# An antibody Fv on a helical face of a serine/threonine protein kinase

The binder covers two helical stretches of a serine/threonine protein kinase and the loops beside them. One stretch is rich in lysine, while the other exposes aromatic and aliphatic side chains.

The target, possibly a single domain of the kinase: MNYQKYGIDPAFVERIKMKMKNPQTKERVKQILEGATKADLQNRPKVAKLLGKISVVLGENLTAVQKNQIIDFVIAQKIDPGNTFHLIKLWGMFR

The starting Fv: VH: EVQLVESGGGLVQPGGSLRLSCAASGFDFDGSISHWVRQAPGKGLEWVAKIDTILDYIYYADSVKGRFTISADTSKNTAYLQMNSLRAEDTAVYYCSRLVYVRDDNIENYWGQGTLVTVSS VL: DIQMTQSPSSLSASVGDRVTITCRASQDVDDSVAWYQQKPGKAPKLLIYSADTLESGVPSRFSGSRSGTDFTLTISSLQPEDFATYYCQQGGGRSHWTFGQGTKVEIK

In silico complex, binder last:
Amino acid sequence: MNYQKYGIDPAFVERIKMKMKNPQTKERVKQILEGATKADLQNRPKVAKLLGKISVVLGENLTAVQKNQIIDFVIAQKIDPGNTFHLIKLWGMFR
Amino acid sequence: EVQLVESGGGLVQPGGSLRLSCAASGFDFDGSISHWVRQAPGKGLEWVAKIDTILDYIYYADSVKGRFTISADTSKNTAYLQMNSLRAEDTAVYYCSRLVYVRDDNIENYWGQGTLVTVSS
Amino acid sequence: DIQMTQSPSSLSASVGDRVTITCRASQDVDDSVAWYQQKPGKAPKLLIYSADTLESGVPSRFSGSRSGTDFTLTISSLQPEDFATYYCQQGGGRSHWTFGQGTKVEIK
Repeated sequence: MNYQKYGIDPAFVERIKMKMKNPQTKERVKQILEGATKADLQNRPKVAKLLGKISVVLGENLTAVQKNQIIDFVIAQKIDPGNTFHLIKLWGMFR
Repeated sequence: EVQLVESGGGLVQPGGSLRLSCAASGFDFDGSISHWVRQAPGKGLEWVAKIDTILDYIYYADSVKGRFTISADTSKNTAYLQMNSLRAEDTAVYYCSRLVYVRDDNIENYWGQGTLVTVSS
Repeated sequence: DIQMTQSPSSLSASVGDRVTITCRASQDVDDSVAWYQQKPGKAPKLLIYSADTLESGVPSRFSGSRSGTDFTLTISSLQPEDFATYYCQQGGGRSHWTFGQGTKVEIK
């Protein structure tokens, strides 16, 4: 998938998808991402802060390399949280 | 073949309640967006509500907020619209619609046939 | 709510004509605008999303564009099956979606 180009491990992605099936975990991640703007998701320090909060919720201890890979991926996607069609396409990348 | 089928419409008095269902068949729509759109007789389209099954964000039009509740049951591949405290201005054909990802970075948008809700004394 | 002001409310055109329909958003909606086609007695059909992205299976004679808060649907060469009502929608906003009033395209 497109995320593998950034060095992100498919096994890690599948582990995250399994954790996100827990409704309480999903709700906590939802709350962290609530209010994030397109500009926020293009700002490396802000993405790093969001990733830090999400990693705690998911119980994932990310290395510095993994953090940079995920941040690079997020920046490259130019995510627009206000665009429903964009979000559907982004979700489909991981199915 | 993918189909969305609305049901639950009918005639109801002001102040009454109805529950609309939107059942999908053909394949499962994991990680989709379900929404309801209504159209009063001879009028344009009006968005009513949406639910994002990715992160469970729910939003309502101001005209229905507090009276209508959207929900989804992914195990039944069905979206619902609970309509309470109905008013004459809620009279419309109600469409359900889904936005889904399909292969090759394509999006598909499916609509049901519509179900008529009439609110009249 | 964000209003979508659609114009014209109706137009008459002949097969082969170039048709242009405009929507103006009351606020900045970025590129989060979709266009739908609806024929009498039928559900709407998505044509364009994210202002200029053509939905799969929609003919290339349909196109969308954006200039600030002004959005345009263009049909480059009108075909008999294109006589319908067209709606714009600000459809990417986090909280509220809204439709324009619609434009009825009729045969001249």

Every structure and effect on binding here comes from computation, with no experiment behind it. Numbering runs sequentially along each chain. Binder residues carry VH or VL, and unlabelled residues are the target's. Each candidate is built on the parent, the best design so far, and compared with it.

## Across the two helical stretches

The VH I107L + VL D30R + VL G93R variant is predicted to lose affinity. In the parent, VH I107 lies against F85, I88 and K89, VL D30 forms a salt bridge with K38, and VL G93 makes a backbone hydrogen bond with G82. The candidate has no reliable pose, so charge repulsion from K38 is only one possible cause.

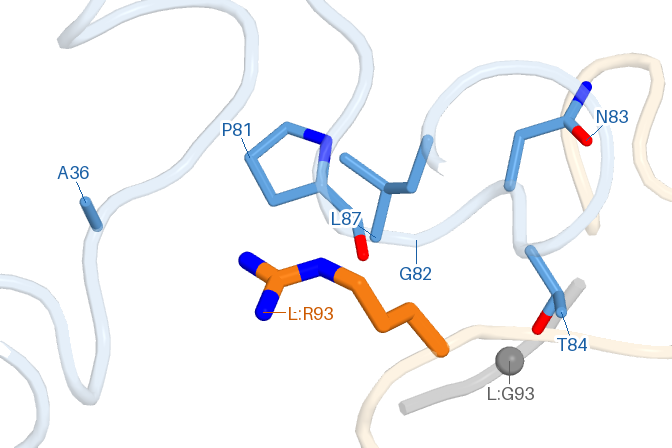
VL G93R, overlaid on the parent's pose near A36, P81, G82, N83, T84 and L87, with the old side chain gray, the new one orange and the target blue. Only one of the repeated predictions is pictured each time, with dashes for its possible hydrogen bonds; the description keeps to bonds found in a majority of the models.

With VH I33M + VH L55S installed, the Fv is expected to be an inferior binder. These edits replace a branched side chain packed on T84 and I88 and a leucine that grazes M20, K26, K30 and L33. The pose is again uncertain, but either might weaken nonpolar contact.

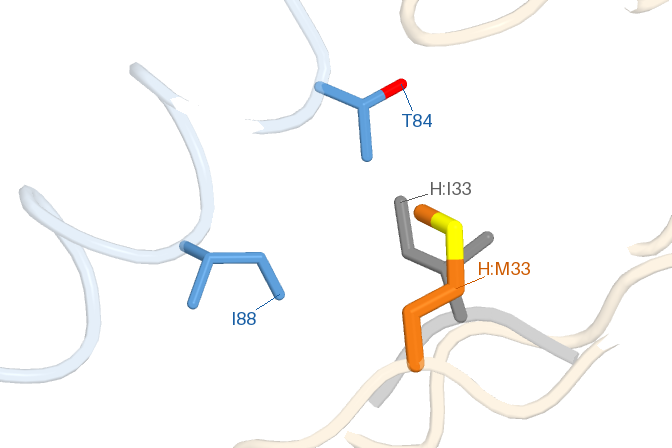
VH I33M beside T84 and I88.

Next is VH G31K + VH L55I + VL Y49F, and the predicted call is sharply reduced binding. VL Y49 loses the hydroxyl it can offer K89, and VH 31 brings a charge to a spot near I88 and W91. Without a dependable pose, no edit can be singled out.

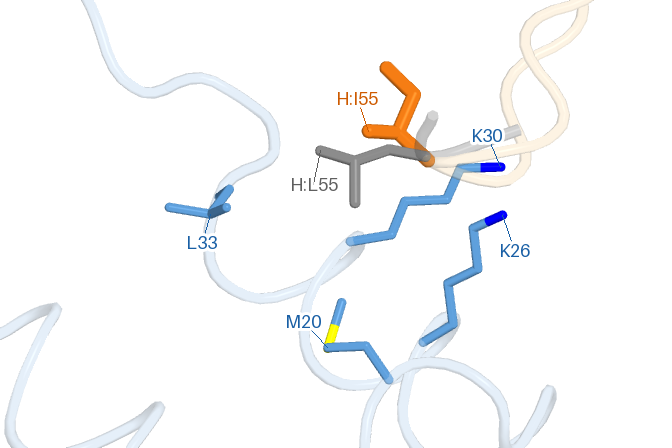
VH L55I, overlaid on the parent's pose near M20, K26, K30 and L33.

Assuming the binder acquires VH Y57F + VH Y101L + VL G91L, the modelled complex is more stable. VH F57 still rests on K30 and E34 but gives up a hydrogen bond to the K30 backbone. VH L101 keeps K89 and G92, adds I88, and trades packing on R95 for a backbone hydrogen bond. VL L91 retains its backbone bond to T84 and now packs on T84 and F85. Added nonpolar contact plausibly outweighs the losses, which include the VL D30 salt bridge. All three edits carry forward.

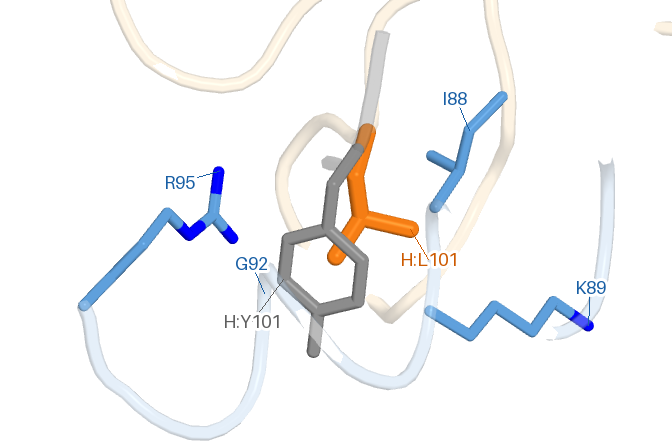
VH Y101L among I88, K89, G92 and R95.

In silico, VH R103K is on par with the parent. Neither side chain contacts the target steadily, so the swap probably has little to act on.

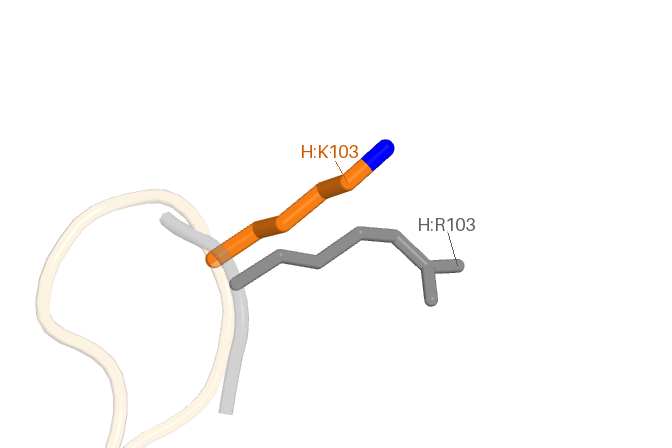
VH R103K, with no target residue close enough to draw.

## Around W91 and F85

Under VH G31L + VL G93F, predicted affinity moves upward. Both glycines only brush the target in the parent. VH L31 now packs on W91 and R95, while VL F93 lies against G82, T84, L87 and W91, with backbone hydrogen bonds to G82 and T84. The pair seems to cover hydrophobic surface that glycine leaves open, though their shares cannot be separated. Both join the parent.

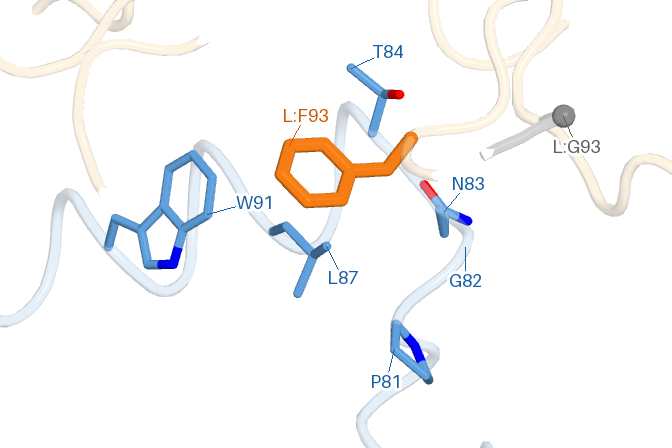
VL G93F near P81, G82, N83, T84, L87 and W91, with the old binder overlaid on the new pose.

The VH V102I + VH D105T + VL S50F variant is expected to lose a great deal of affinity. VH I102 stays marginal at R95, VH T105 packs on K89, and VL F50 extends from F85 to H86 and K89. However, VL D30 and VL D31 both lose hydrogen bonds to N83. The ring may displace the neighbouring loop, which would cost more than its packing earns.

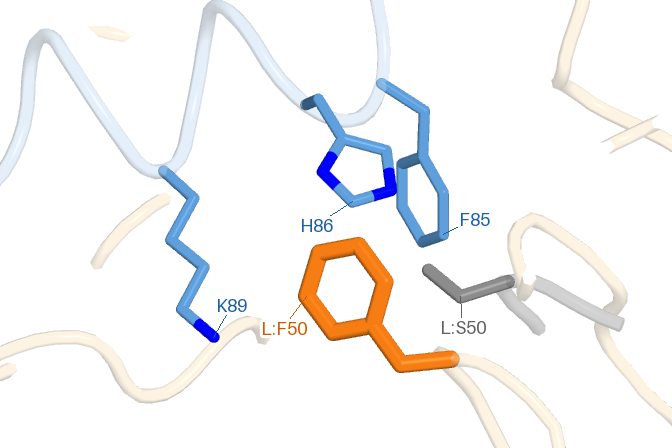
VL S50F beside F85, H86 and K89.

## The K26–E34 helix and the N83 loop

With VH L55F + VH D56E installed, the model gives an equivalent binder. VH 55 shifts from K30 to M20 and L33, and VH E56 makes a salt bridge with K26 while keeping the backbone bond to K30. VH I54 and VL S32 each lose a hydrogen bond, so gains and losses may cancel.

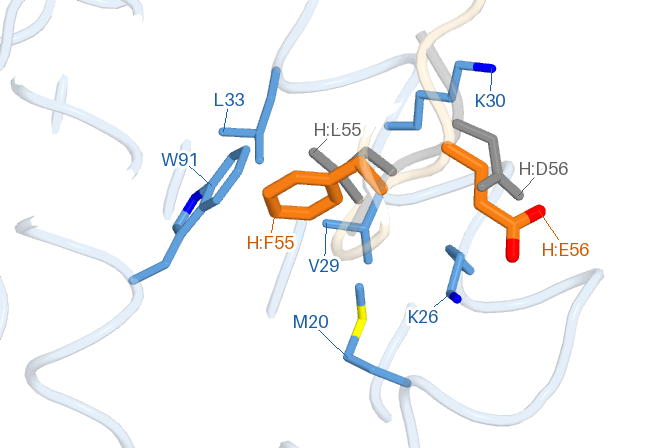
VH L55F + VH D56E near M20, K26, V29, K30, L33 and W91.

For VH L99V + VH D104K + VL S50Y, the predicted call is much weaker binding, with no trustworthy pose. In the parent, VH L99 and VH D104 only skim I88 and R95, and VL S50 sits against F85. A lysine near R95 could be repelled. This is also the second large drop involving a ring at VL 50, although neither candidate isolates it.

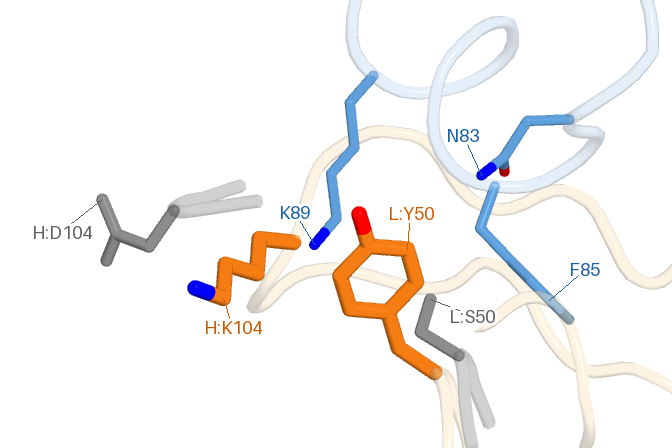
VL S50Y and VH D104K, overlaid on the parent's pose near N83, F85 and K89.

Assuming the binder reverts through VH F57Y, the complex is predicted to be as stable as before. Tyrosine keeps K30 but loses E34, and nearby contacts reshuffle. Either ring seems acceptable, suggesting that the earlier gain owes more to VH Y101L or VL G91L. The parent keeps phenylalanine.

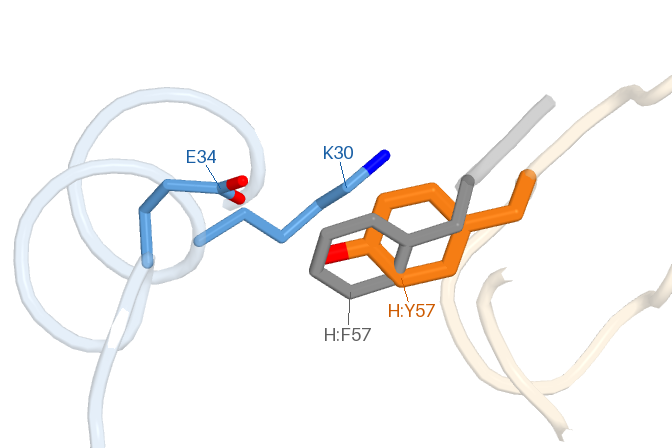
VH F57Y beside K30 and E34.

In silico, VL S32V improves on the parent's affinity. Serine hydrogen-bonds to the T84 backbone, whereas valine packs on N83 and F85. Other contacts shift too, but a small hydrophobic group apparently suits the edge of the F85 ring better than a hydroxyl does. The edit is kept.

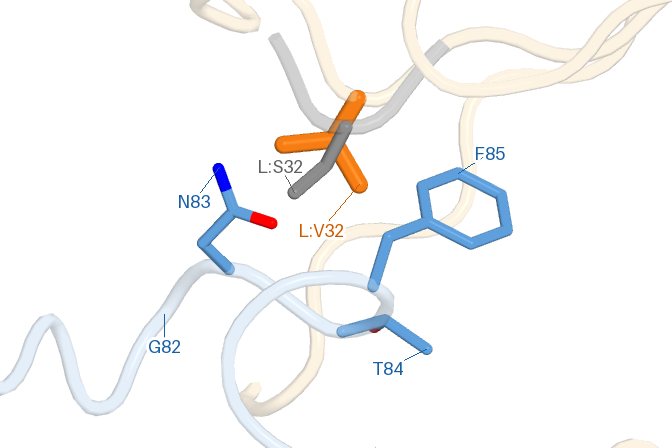
VL S32V near G82, N83, T84 and F85.

Under VL D31E, computed affinity does not move appreciably. Both acids hydrogen-bond to N83, so the extra methylene seems tolerated but adds nothing. Aspartate stays.

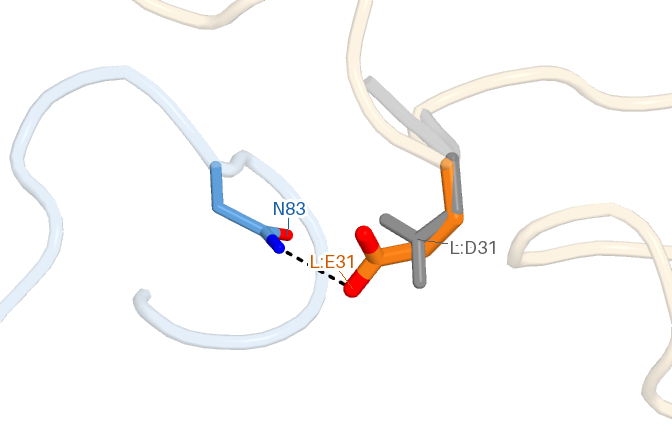
VL D31E beside N83.

## The F85–W91 helix and the loop at A36

The VH I54W + VH I107W + VL R94Q variant is predicted to lose affinity heavily. VH W54 still packs on W91 and adds a backbone bond to K26. VH W107 keeps F85 but loses I88 and K89. VL Q94 stays on P81 without arginine's hydrogen bonds to the L33 and A36 backbone, perhaps because it is shorter and uncharged. Either set of losses could contribute.

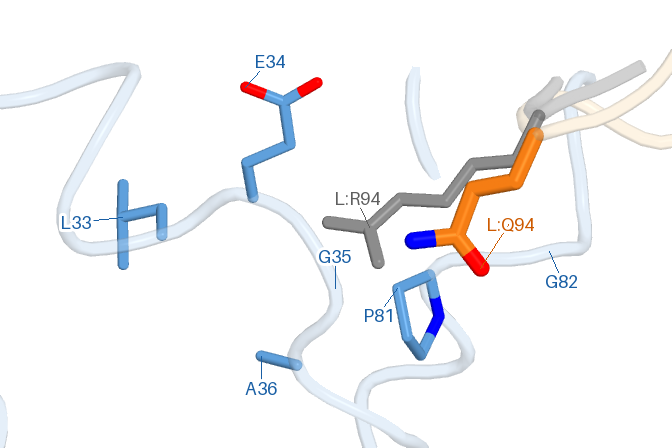
VL R94Q near L33, E34, G35, A36, P81 and G82.

With VH L99W installed, the Fv is expected to be an inferior binder. Leucine packs on I88, while tryptophan meets F85 instead. VH I33 and VH D52 lose W91, and VH L55 loses V29, suggesting that the bulky ring shifts VH out of its fit.

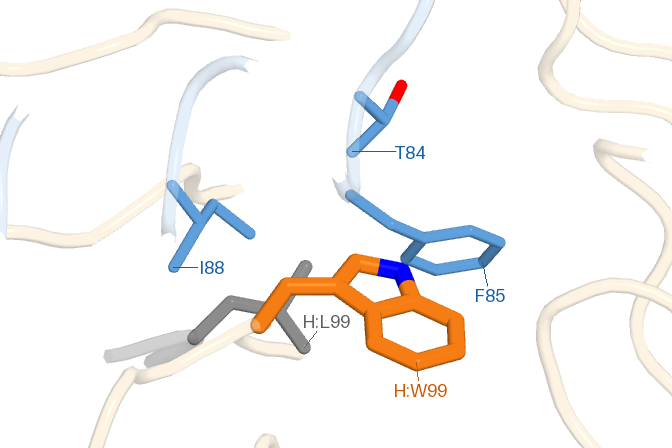
VH L99W near T84, F85 and I88.

For VH I54V, the predicted call is enhanced binding. Both side chains pack on W91, and the contacts do not explain the gain. Dropping one carbon may simply ease a tight fit. Valine enters the parent.

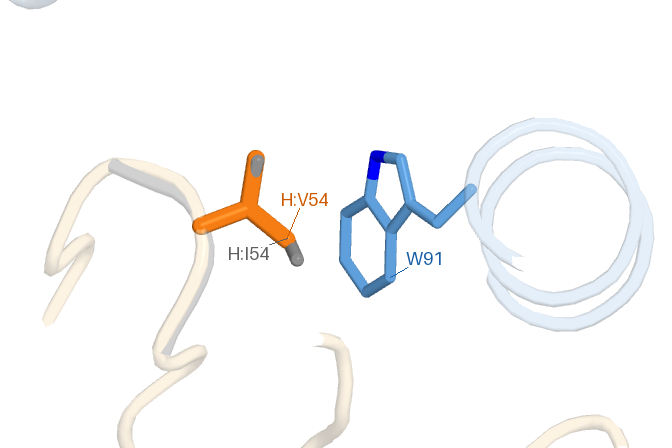
VH I54V against W91.

Assuming the binder acquires VH V54L, the modelled complex is less stable. Leucine also touches W91, but VH D56 stops packing on K26. Since valine outperforms both isoleucine and leucine, this spot appears to favor a compact side chain.

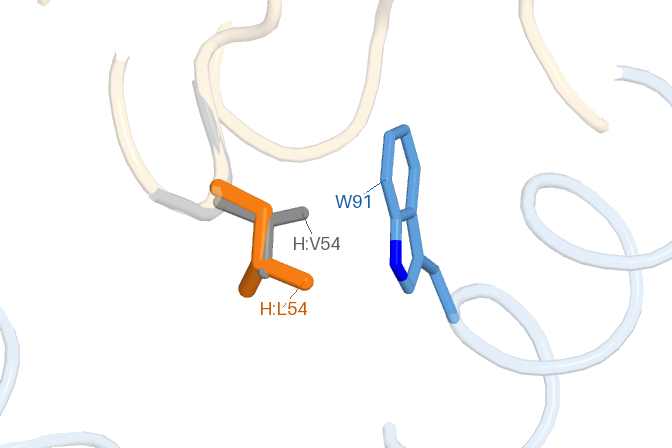
VH V54L against W91.

## The whole interface

The best design is the VH I54V candidate, carrying VH G31L + VH I54V + VH Y57F + VH Y101L + VL S32V + VL G91L + VL G93F. It has a confidently modelled interface and is predicted to bind far better than the start.

Its sequence: VH: EVQLVESGGGLVQPGGSLRLSCAASGFDFDLSISHWVRQAPGKGLEWVAKIDTVLDFIYYADSVKGRFTISADTSKNTAYLQMNSLRAEDTAVYYCSRLVLVRDDNIENYWGQGTLVTVSS VL: DIQMTQSPSSLSASVGDRVTITCRASQDVDDVVAWYQQKPGKAPKLLIYSADTLESGVPSRFSGSRSGTDFTLTISSLQPEDFATYYCQQLGFRSHWTFGQGTKVEIK

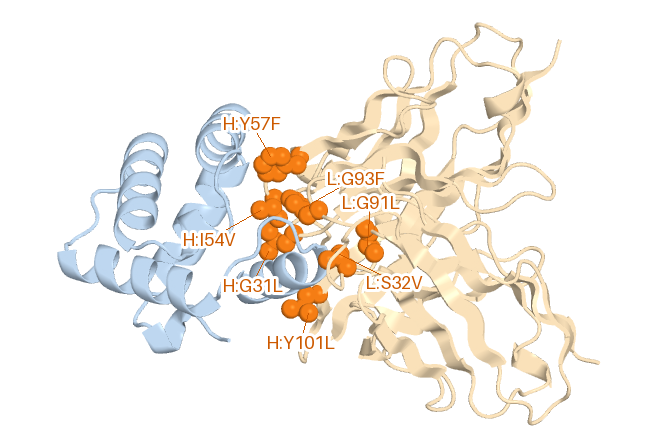
The final complex, with the target pale blue, the binder pale orange and side chains that differ from the start as orange spheres.

The predictions favor close hydrophobic cover of F85, I88 and W91. Around W91, that means leucine at VH 31, isoleucine at VH 33, valine at VH 54 and phenylalanine at VL 93. I88 takes aliphatic side chains at VH 99, VH 101 and VH 107, while F85 takes valine at VL 32 and leucine at VL 91. Of the edits that supply this cover, only the two valines are shown to help on their own.

At the rim, the models retain an acid at VH 56 for K26, either phenylalanine or tyrosine at VH 57 for K30, either acid at VL 31 for N83, and arginine at VL 94 for the backbone from L33 to A36.

The predictions disfavor tryptophan at VH 99 and anything tried that is larger than valine at VH 54. With less certainty, because these edits come in groups, they also argue against rings at VL 50, tryptophan at VH 107, glutamine at VL 94 and new positive charges facing this lysine-rich target.